Researcher: The target is a bacterial nucleotidyltransferase domain-containing protein: MPLPNLNHEGELPEGIHPATIDEVVAQFGSGTEQRVVVTERLKHIYQLAKETGHLQRLLIFGSYITAKPKPNDIDVVIIFDDDFDIAACTEDIERLLTHQQTENEFGASIFWIRPSLLFLETLEEFVEGWQVKRDGTRRGIIEVRK

The starting design is a 75-residue minibinder: MREYSSFYREVYVQAQQAVAEVRQARAQGLSSDEVEELERRLEDILEAAERIDDEGFREEIISFAEMALFRLRKP

Predicted structure:
């Protein structure tokens, strides 16, 4: 199922939009060299997250999923199952998930959790909260599906 | 796992409490002084978490606290 068209502000309409990685790449993965570079990082993040065997959900937010011609960042939240243990991961996965600010050539924001850390909110409240931009206004986000 | 639970639990509870307050702040609005206080608390949590020897617990709390700071520090 294709992603909805961006609105006149260049953003996804409000909602959590399921999409395969290929559908995301088809809509956002070209047009500028910057988008090609950021897209390869997204694919790499997704592949490493899947390789853990513990990936439950992956959310994409931020300027990559907008009409911005040259997004600086890939912004994701990775939700693993509760058996996930970063100390048991390969070095590549460990580096991806630790000290992410120091690993960004273009400024990737990679956040990850296990649901058991969500003591004072539900997982759905946590996910829905990512629709709220830094200025308090709302727009859609993407959840990657298999 | 009682041998590491005292310090880990304290940091974990503080991080959970701070995240809940950030969520309430986005729903209700906070003054700049209140935002600044939450930022200080989250930065203190990050500093405390860096001293956790167990890598799994450390990185999990760091990601959670950085996430809360990211959501709080918007223009």
């Amino acid at each position: 199922m294709p992603l909805p068209n961006l609105n006149h502000e260049g953003e996804l309409p409000e909602g959590i939009h399921p999409a395969t990685i290929d559908e995301v790449v088809a809509q956002f993965g070209s047009g500028t060299e910057q988008r090609v570079v950021v897209t390869e990082r997204l694919k790499h993040i997704y592949q490493l997250a899947k390789e853990t065997g513990h990936l439950q959900r992956l959310l994409i937010f931020g300027s990559y999923i907008t009409a911005k011609p040259k997004p600086n960042d890939i912004d994701v939240v990775i939700i693993f199952d509760d058996d996930f243990d970063i100390a048991a991961c390969t070095e590549d996965i460990e580096r991806l998930l630790t000290h992410q600010q120091t690993e960004n050539e273009f400024g990737a924001s990679i956040f990850w959790i296990r649901p058991s850390l969500l003591f004072l909110e539900t997982l759905e409240e946590f996910v829905e909260g990512w629709q709220v931009k830094r200025d308090g206004t709302r727009r859609g986000i993407i959840e990657v599906r298999k | 796992m009682r041998e590491y639970s005292s310090f880990y639990r304290e940091v974990y509870v503080q991080a959970q409490q701070a995240v809940a307050e950030v969520r309430q702040a986005r729903a209700q609005g906070l003054s700049s002084d209140e935002v600044e206080e939450l930022e200080r608390r989250l930065e203190d949590i990050l500093e405390a978490a860096e001293r956790i020897d167990d890598e799994g617990f450390r990185e999990e709390i760091i990601s959670f606290a950085e996430m809360a700071l990211f959501r709080l520090r918007k223009p």

How does it sit?

Modeller: All structures and outcomes here are computed, not measured, and real binding may differ. The binder's helix 1 follows the target's Leu117 to Glu121 and reaches Val132. Helix 3 covers the strand from Phe111 to Ile113 and nearby Phe126 and Trp130, and the tail meets Arg134. Below, Phe61 and residues numbered above 75 are the target's; the rest are the binder's.

Researcher: What does Q17S/R23F/M67Q/K74G do?

Modeller: Predicted affinity falls, and no reliable pose emerges. Helix 1 gives up Arg23, which pairs with the target's Glu121, and helix 3 puts a polar amide where Met67 meets Phe111, Phe126 and Trp130. Either could hurt.

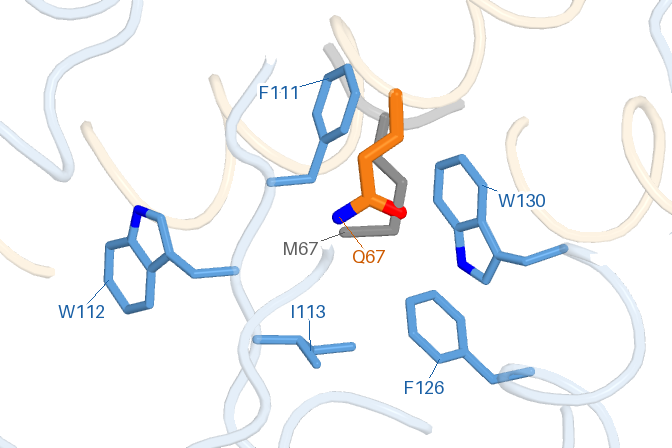
M67Q near Phe111, Phe126 and Trp130, with the old side chain gray, the new one orange and target residues blue. Dashes in these pictures mark polar contacts in a single prediction; the discussion ignores those that don't recur across predictions.

Researcher: And V19F/M67N?

Modeller: Computed binding goes down, with the placement again uncertain. Val19 in helix 1 only grazes Glu121. Short, polar asparagine probably suits the aromatic patch poorly, though the bulky Phe19 may contribute.

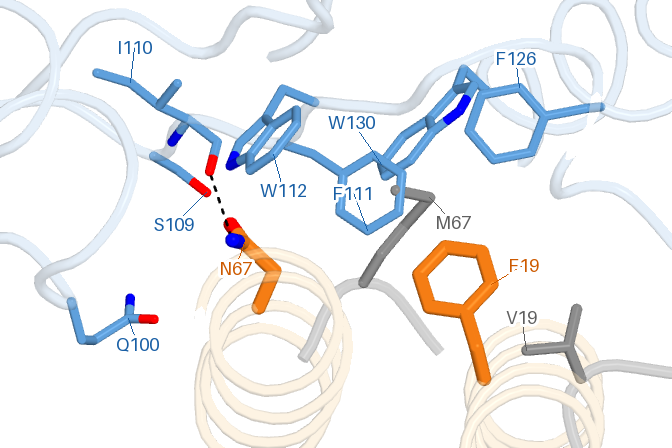
M67N and V19F, with the target's Phe111, Phe126 and Trp130.

Researcher: What about Q16N/E66Q/M67E/F70A?

Modeller: A predicted loss, without a dependable pose. Position 67 brings charge to the aromatic patch, and alanine removes the ring lying against the target's Phe61 and Phe111. The milder swaps at 16 and 66 cannot be judged separately.

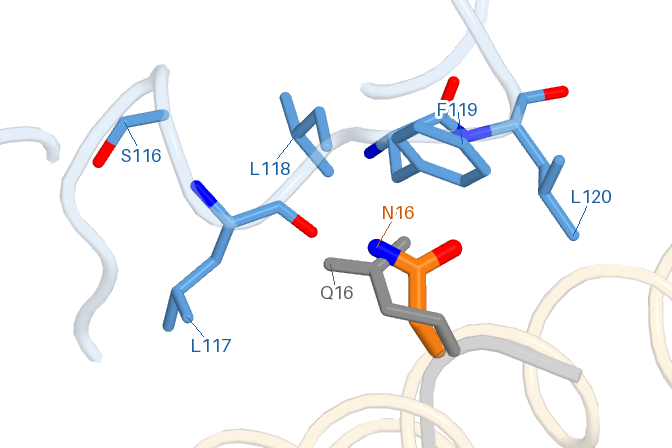
Q16N overlaid on the earlier pose, near Leu118 and Phe119.

Researcher: Next, R26N/E59W/S63D/R71Q?

Modeller: Predicted affinity is lower, and the binder finds no convincing position. The original residues all touch the target: Arg26 in helix 1 at Val132 and Lys133, and in helix 3, Glu59 at Ile86, Ser63 at Trp112 and Arg71 at Trp130. No single cause stands out.

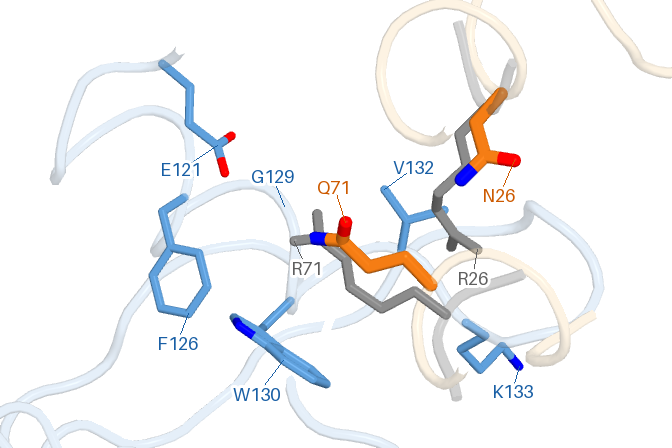
R26N and R71Q overlaid on the earlier pose, near Trp130, Val132 and Lys133.

Researcher: How does A27H/K74H fare?

Modeller: It brings a large predicted gain and becomes the best design so far. Position 27 in helix 1 has no lasting contact before or after, and His74 in the tail touches Arg134 less than lysine does. Removing a positive charge beside that arginine may help, but the contacts do not explain the gain.

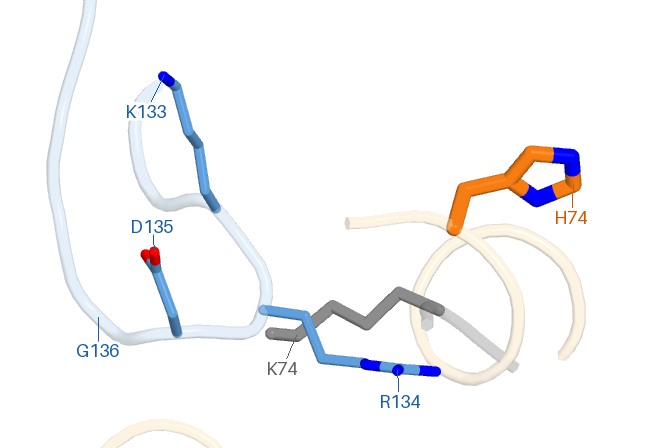
K74H beside the target's Lys133 and Arg134.

Researcher: With those kept, R26K?

Modeller: Computed binding goes down sharply. Lysine keeps the charge and the hydrogen bond to Val132's backbone, and adds contact with Lys133 and Arg134. Perhaps arginine's broad, flat end suits this loop better, but the contacts offer no clear reason.

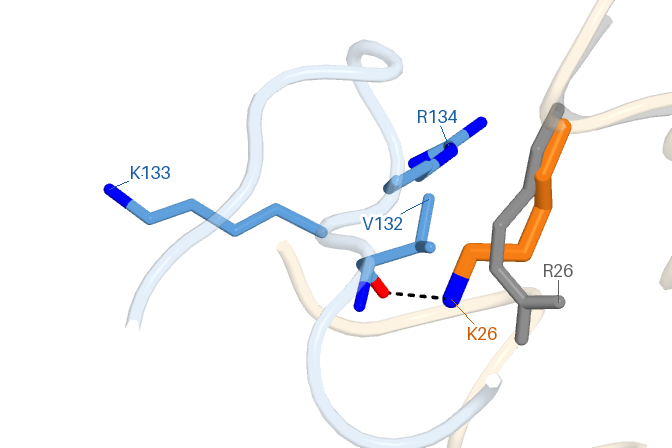
R26K beside Val132, Lys133 and Arg134.

Researcher: Then R23Q/F64E?

Modeller: This is predicted to diminish binding greatly, leaving no trustworthy pose. Glutamine cannot form Arg23's salt bridge with Glu121, and glutamate puts charge where Phe64 in helix 3 meets Leu117 and Leu118. Both are plausible costs.

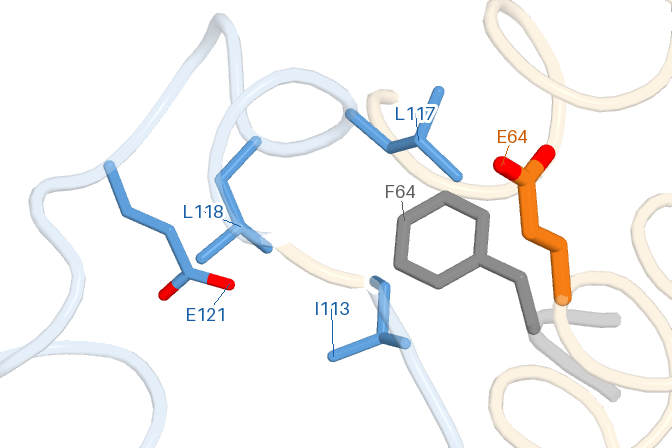
F64E near Ile113, Leu117 and Leu118.

Researcher: What happens with P75D?

Modeller: Predicted affinity rises, making this the best design so far. The terminal proline only brushes the target's loop. Aspartate rests against Lys133, forms a salt bridge with Arg134 and hydrogen-bonds to its backbone, while its own backbone bonds to Arg139. An acid seems well matched to this positive loop.

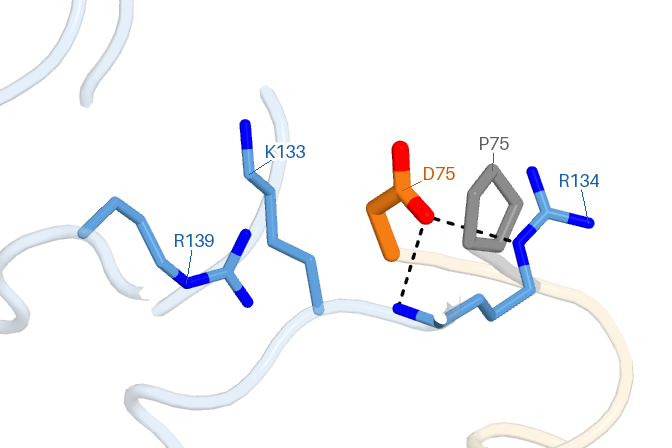
P75D with Lys133, Arg134 and Arg139.

Researcher: Building on that, R71M/R73Y/H74Y/D75Q?

Modeller: A large predicted loss. Neutral Gln75 lacks the salt bridge, Met71 loses arginine's hydrogen bond to the backbone of Gly129, and position 73 no longer bonds to Arg134. Position 74 stays marginal. The end of the binder apparently loses much of its polar anchoring.

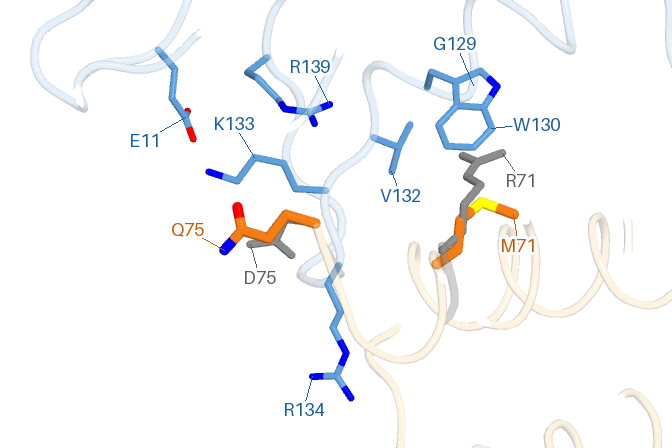
D75Q and R71M near Gly129, Trp130 and Arg134.

Researcher: And R26V/F64K?

Modeller: Predicted affinity is much lower. Val26 touches Arg134 but loses the hydrogen bonds to Val132 and Gly136. Lys64 bonds to Leu117's backbone yet gives up phenylalanine's packing against the leucines, probably a poor trade on a nonpolar surface.

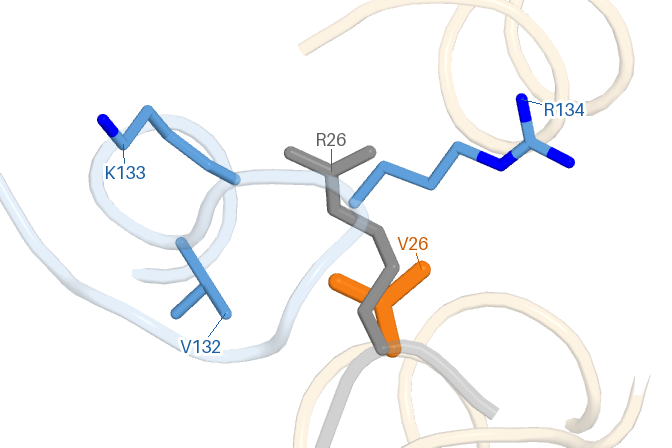
R26V near Val132, Lys133 and Arg134.

Researcher: What about I52M?

Modeller: Predicted affinity falls steeply. Neither residue makes lasting target contact from this loop before helix 3. Elsewhere, Tyr12 and Arg23 lose hydrogen bonds to the target's backbone, so the branched isoleucine may help hold the binder's helices in position.

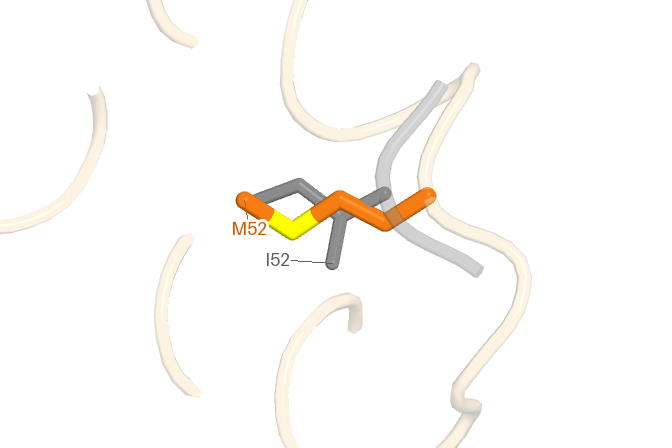
I52M, with no target residue close enough to draw.

Researcher: Does H74F matter?

Modeller: Computed binding is about unchanged, so His74 stays. Both rings merely graze Arg134, suggesting that this tail position does not need histidine's polar atoms.

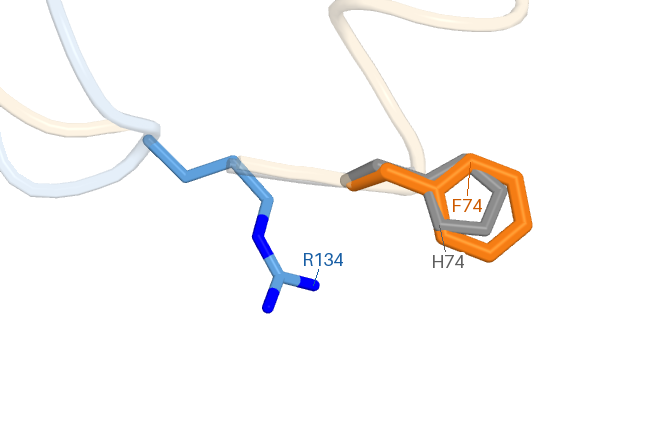
H74F beside Arg134.

Researcher: How about Y12W/S63D?

Modeller: Predicted affinity holds roughly level, and neither mutation is kept. Trp12 in helix 1 meets Phe119 but loses tyrosine's packing and hydrogen bond at Leu117. Asp63 keeps serine's bond to the Trp112 backbone, adds bonding to its side chain and touches Phe111. The effects may cancel, or each may be small.

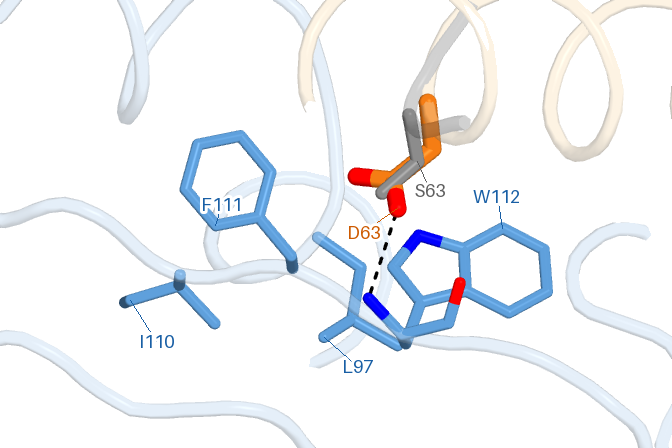
S63D beside Phe111 and Trp112.

Researcher: And A20Q/F57D/R71I/D75E?

Modeller: Computed binding goes down a long way. Gln20 in helix 1 gains a hydrogen bond to Leu120's backbone, and Asp57 in helix 3 a salt bridge with Arg114. But Ile71 loses Gly129 and Trp130, and Glu75 retains only its contact with Lys133. The longer acid's missing salt bridge suggests that reach matters alongside charge.

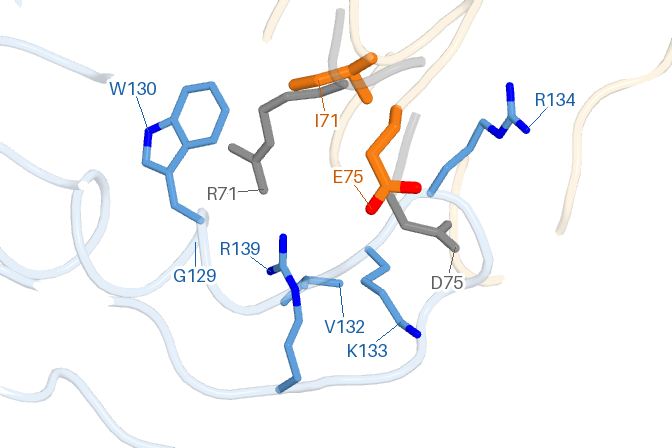
D75E and R71I near Trp130, Lys133 and Arg134.

Researcher: What does Q16N/Q17E/D53E/S63D give?

Modeller: It is predicted to boost binding, and becomes the best design so far. In helix 1, Asn16 keeps glutamine's hydrogen bonds to the backbone of Leu117 and Phe119, while Glu17 settles more closely against Leu120. Asp63 again adds contacts with Phe111 and Trp112; Glu53, in a loop, has no steady partner. The fit may be snugger, but this step isolates no mutation.

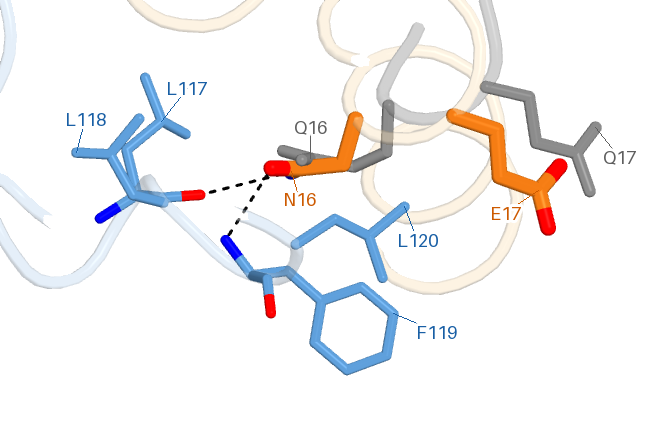
Q16N and Q17E along Leu117 to Leu120.

Researcher: From there, N16Q/D75P?

Modeller: Predicted affinity falls heavily, and the pose becomes uncertain. Proline removes the acid that engages Arg134, reversing an earlier predicted gain. Glutamine makes the same backbone bonds as Asn16 in earlier designs, so I suspect the tail more, though both changes may count.

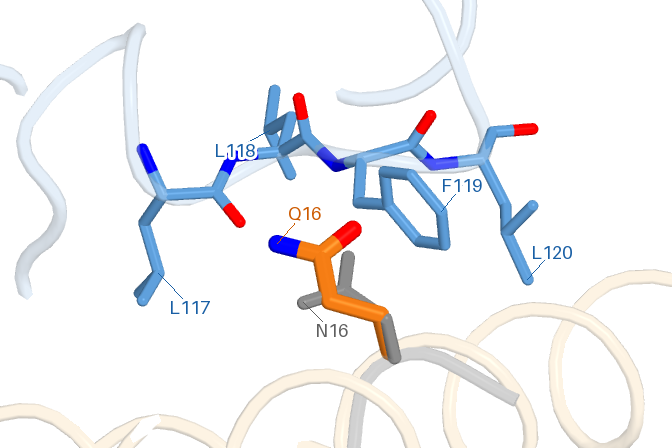
N16Q overlaid on the earlier pose, near Leu117 and Phe119.

Researcher: Then E17Q/E59D/M67G/R73P?

Modeller: A large predicted loss, with no credible pose. Glycine strips away Met67's aromatic contacts, and both glycine and proline tend to destabilize helices, here helix 3. Those seem likelier causes than the conservative swaps facing Leu120 and Ile86.

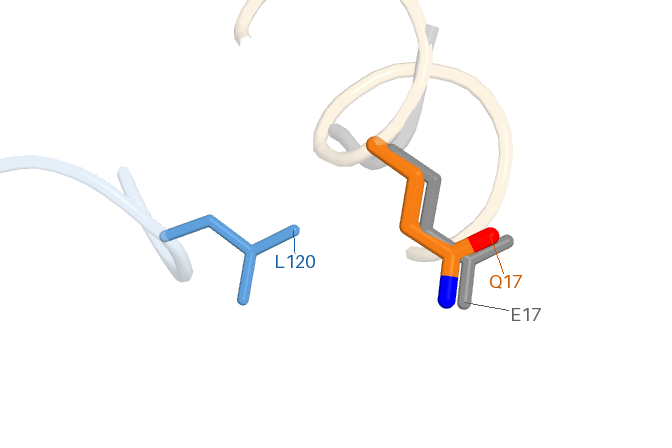
E17Q overlaid on the earlier pose, beside Leu120.

Researcher: What about D63N?

Modeller: Predicted affinity hardly moves, and Asp63 stays. Asparagine retains the packing on Phe111 and Trp112 and the backbone hydrogen bond, losing the bond to the tryptophan side chain. That bond and the negative charge both appear dispensable.

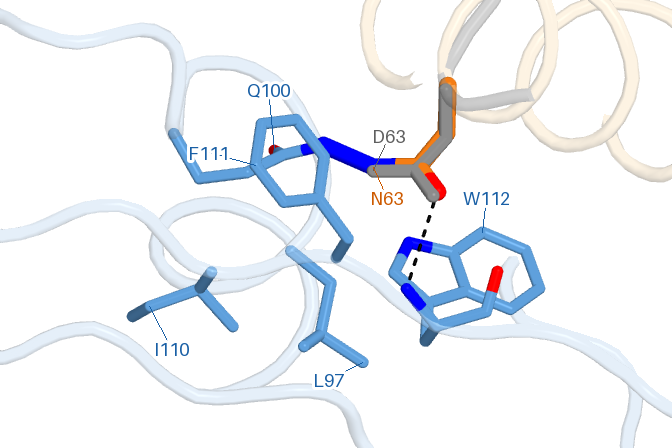
D63N beside Phe111 and Trp112.

Researcher: And Y8V/H27F?

Modeller: Predicted affinity is far lower. In helix 1, Val8 loses tyrosine's faint contact with Leu117. His27 by now rests on Val132, and phenylalanine also reaches Gly129. The binder shifts, however, and Tyr12 and Asn16 lose their hydrogen bonds to Leu117. Either mutation could drive that movement.

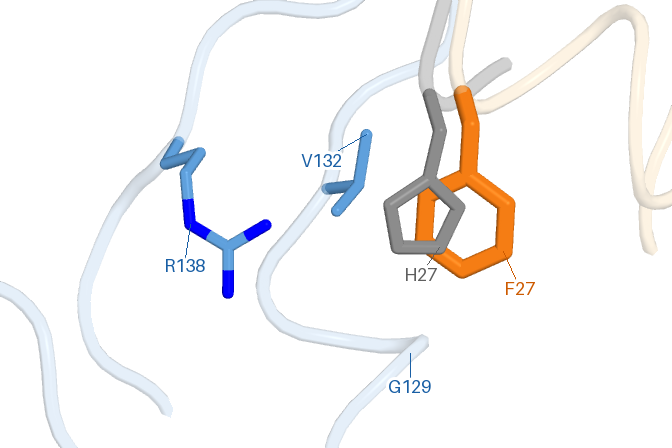
H27F near Gly129 and Val132.

Researcher: Which design is best overall?

Modeller: The one carrying Q16N/Q17E/A27H/D53E/S63D/K74H/P75D. Its predicted affinity is far higher than the start's, and its interface is modelled with confidence.

Its sequence is: MREYSSFYREVYVQANEAVAEVRQARHQGLSSDEVEELERRLEDILEAAERIEDEGFREEIIDFAEMALFRLRHD

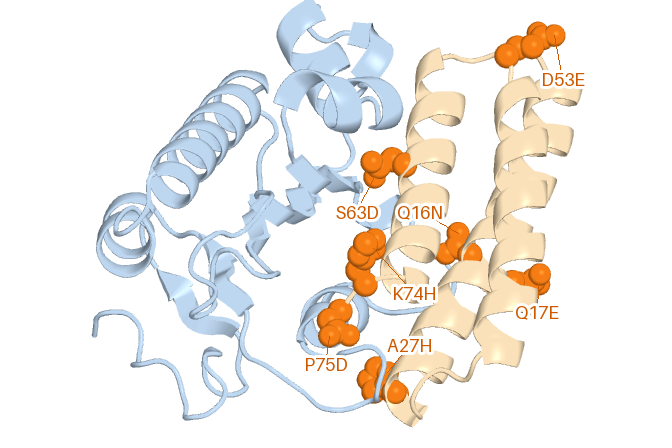
The final complex, with the target pale blue, the binder pale orange and side chains that differ from the start as orange spheres.

Researcher: So what does this target want from a binder?

Modeller: The predictions favor a nonpolar center on helix 3: Phe64 against the target's Leu117 and Leu118, Met67 against Phe111, Phe126 and Trp130, and Phe70 against Phe61. Position 63 suits a small hydrogen-bonding side chain facing Trp112, charged or not.

Around that center, they favor polar residues that reach the target's backbone: Tyr12 and Asn16 at Leu117, Arg26 at Val132 and Arg71 at Gly129. Arg23 pairs with Glu121, and a short acid at 75 with Arg134. Position 74 accepts histidine or phenylalanine.

They argue against polar or tiny residues at 64 and 67, though that evidence comes from combined mutations, and against losing Asp75. Even conservative swaps of Arg26, or of Ile52 away from the interface, carry large predicted losses.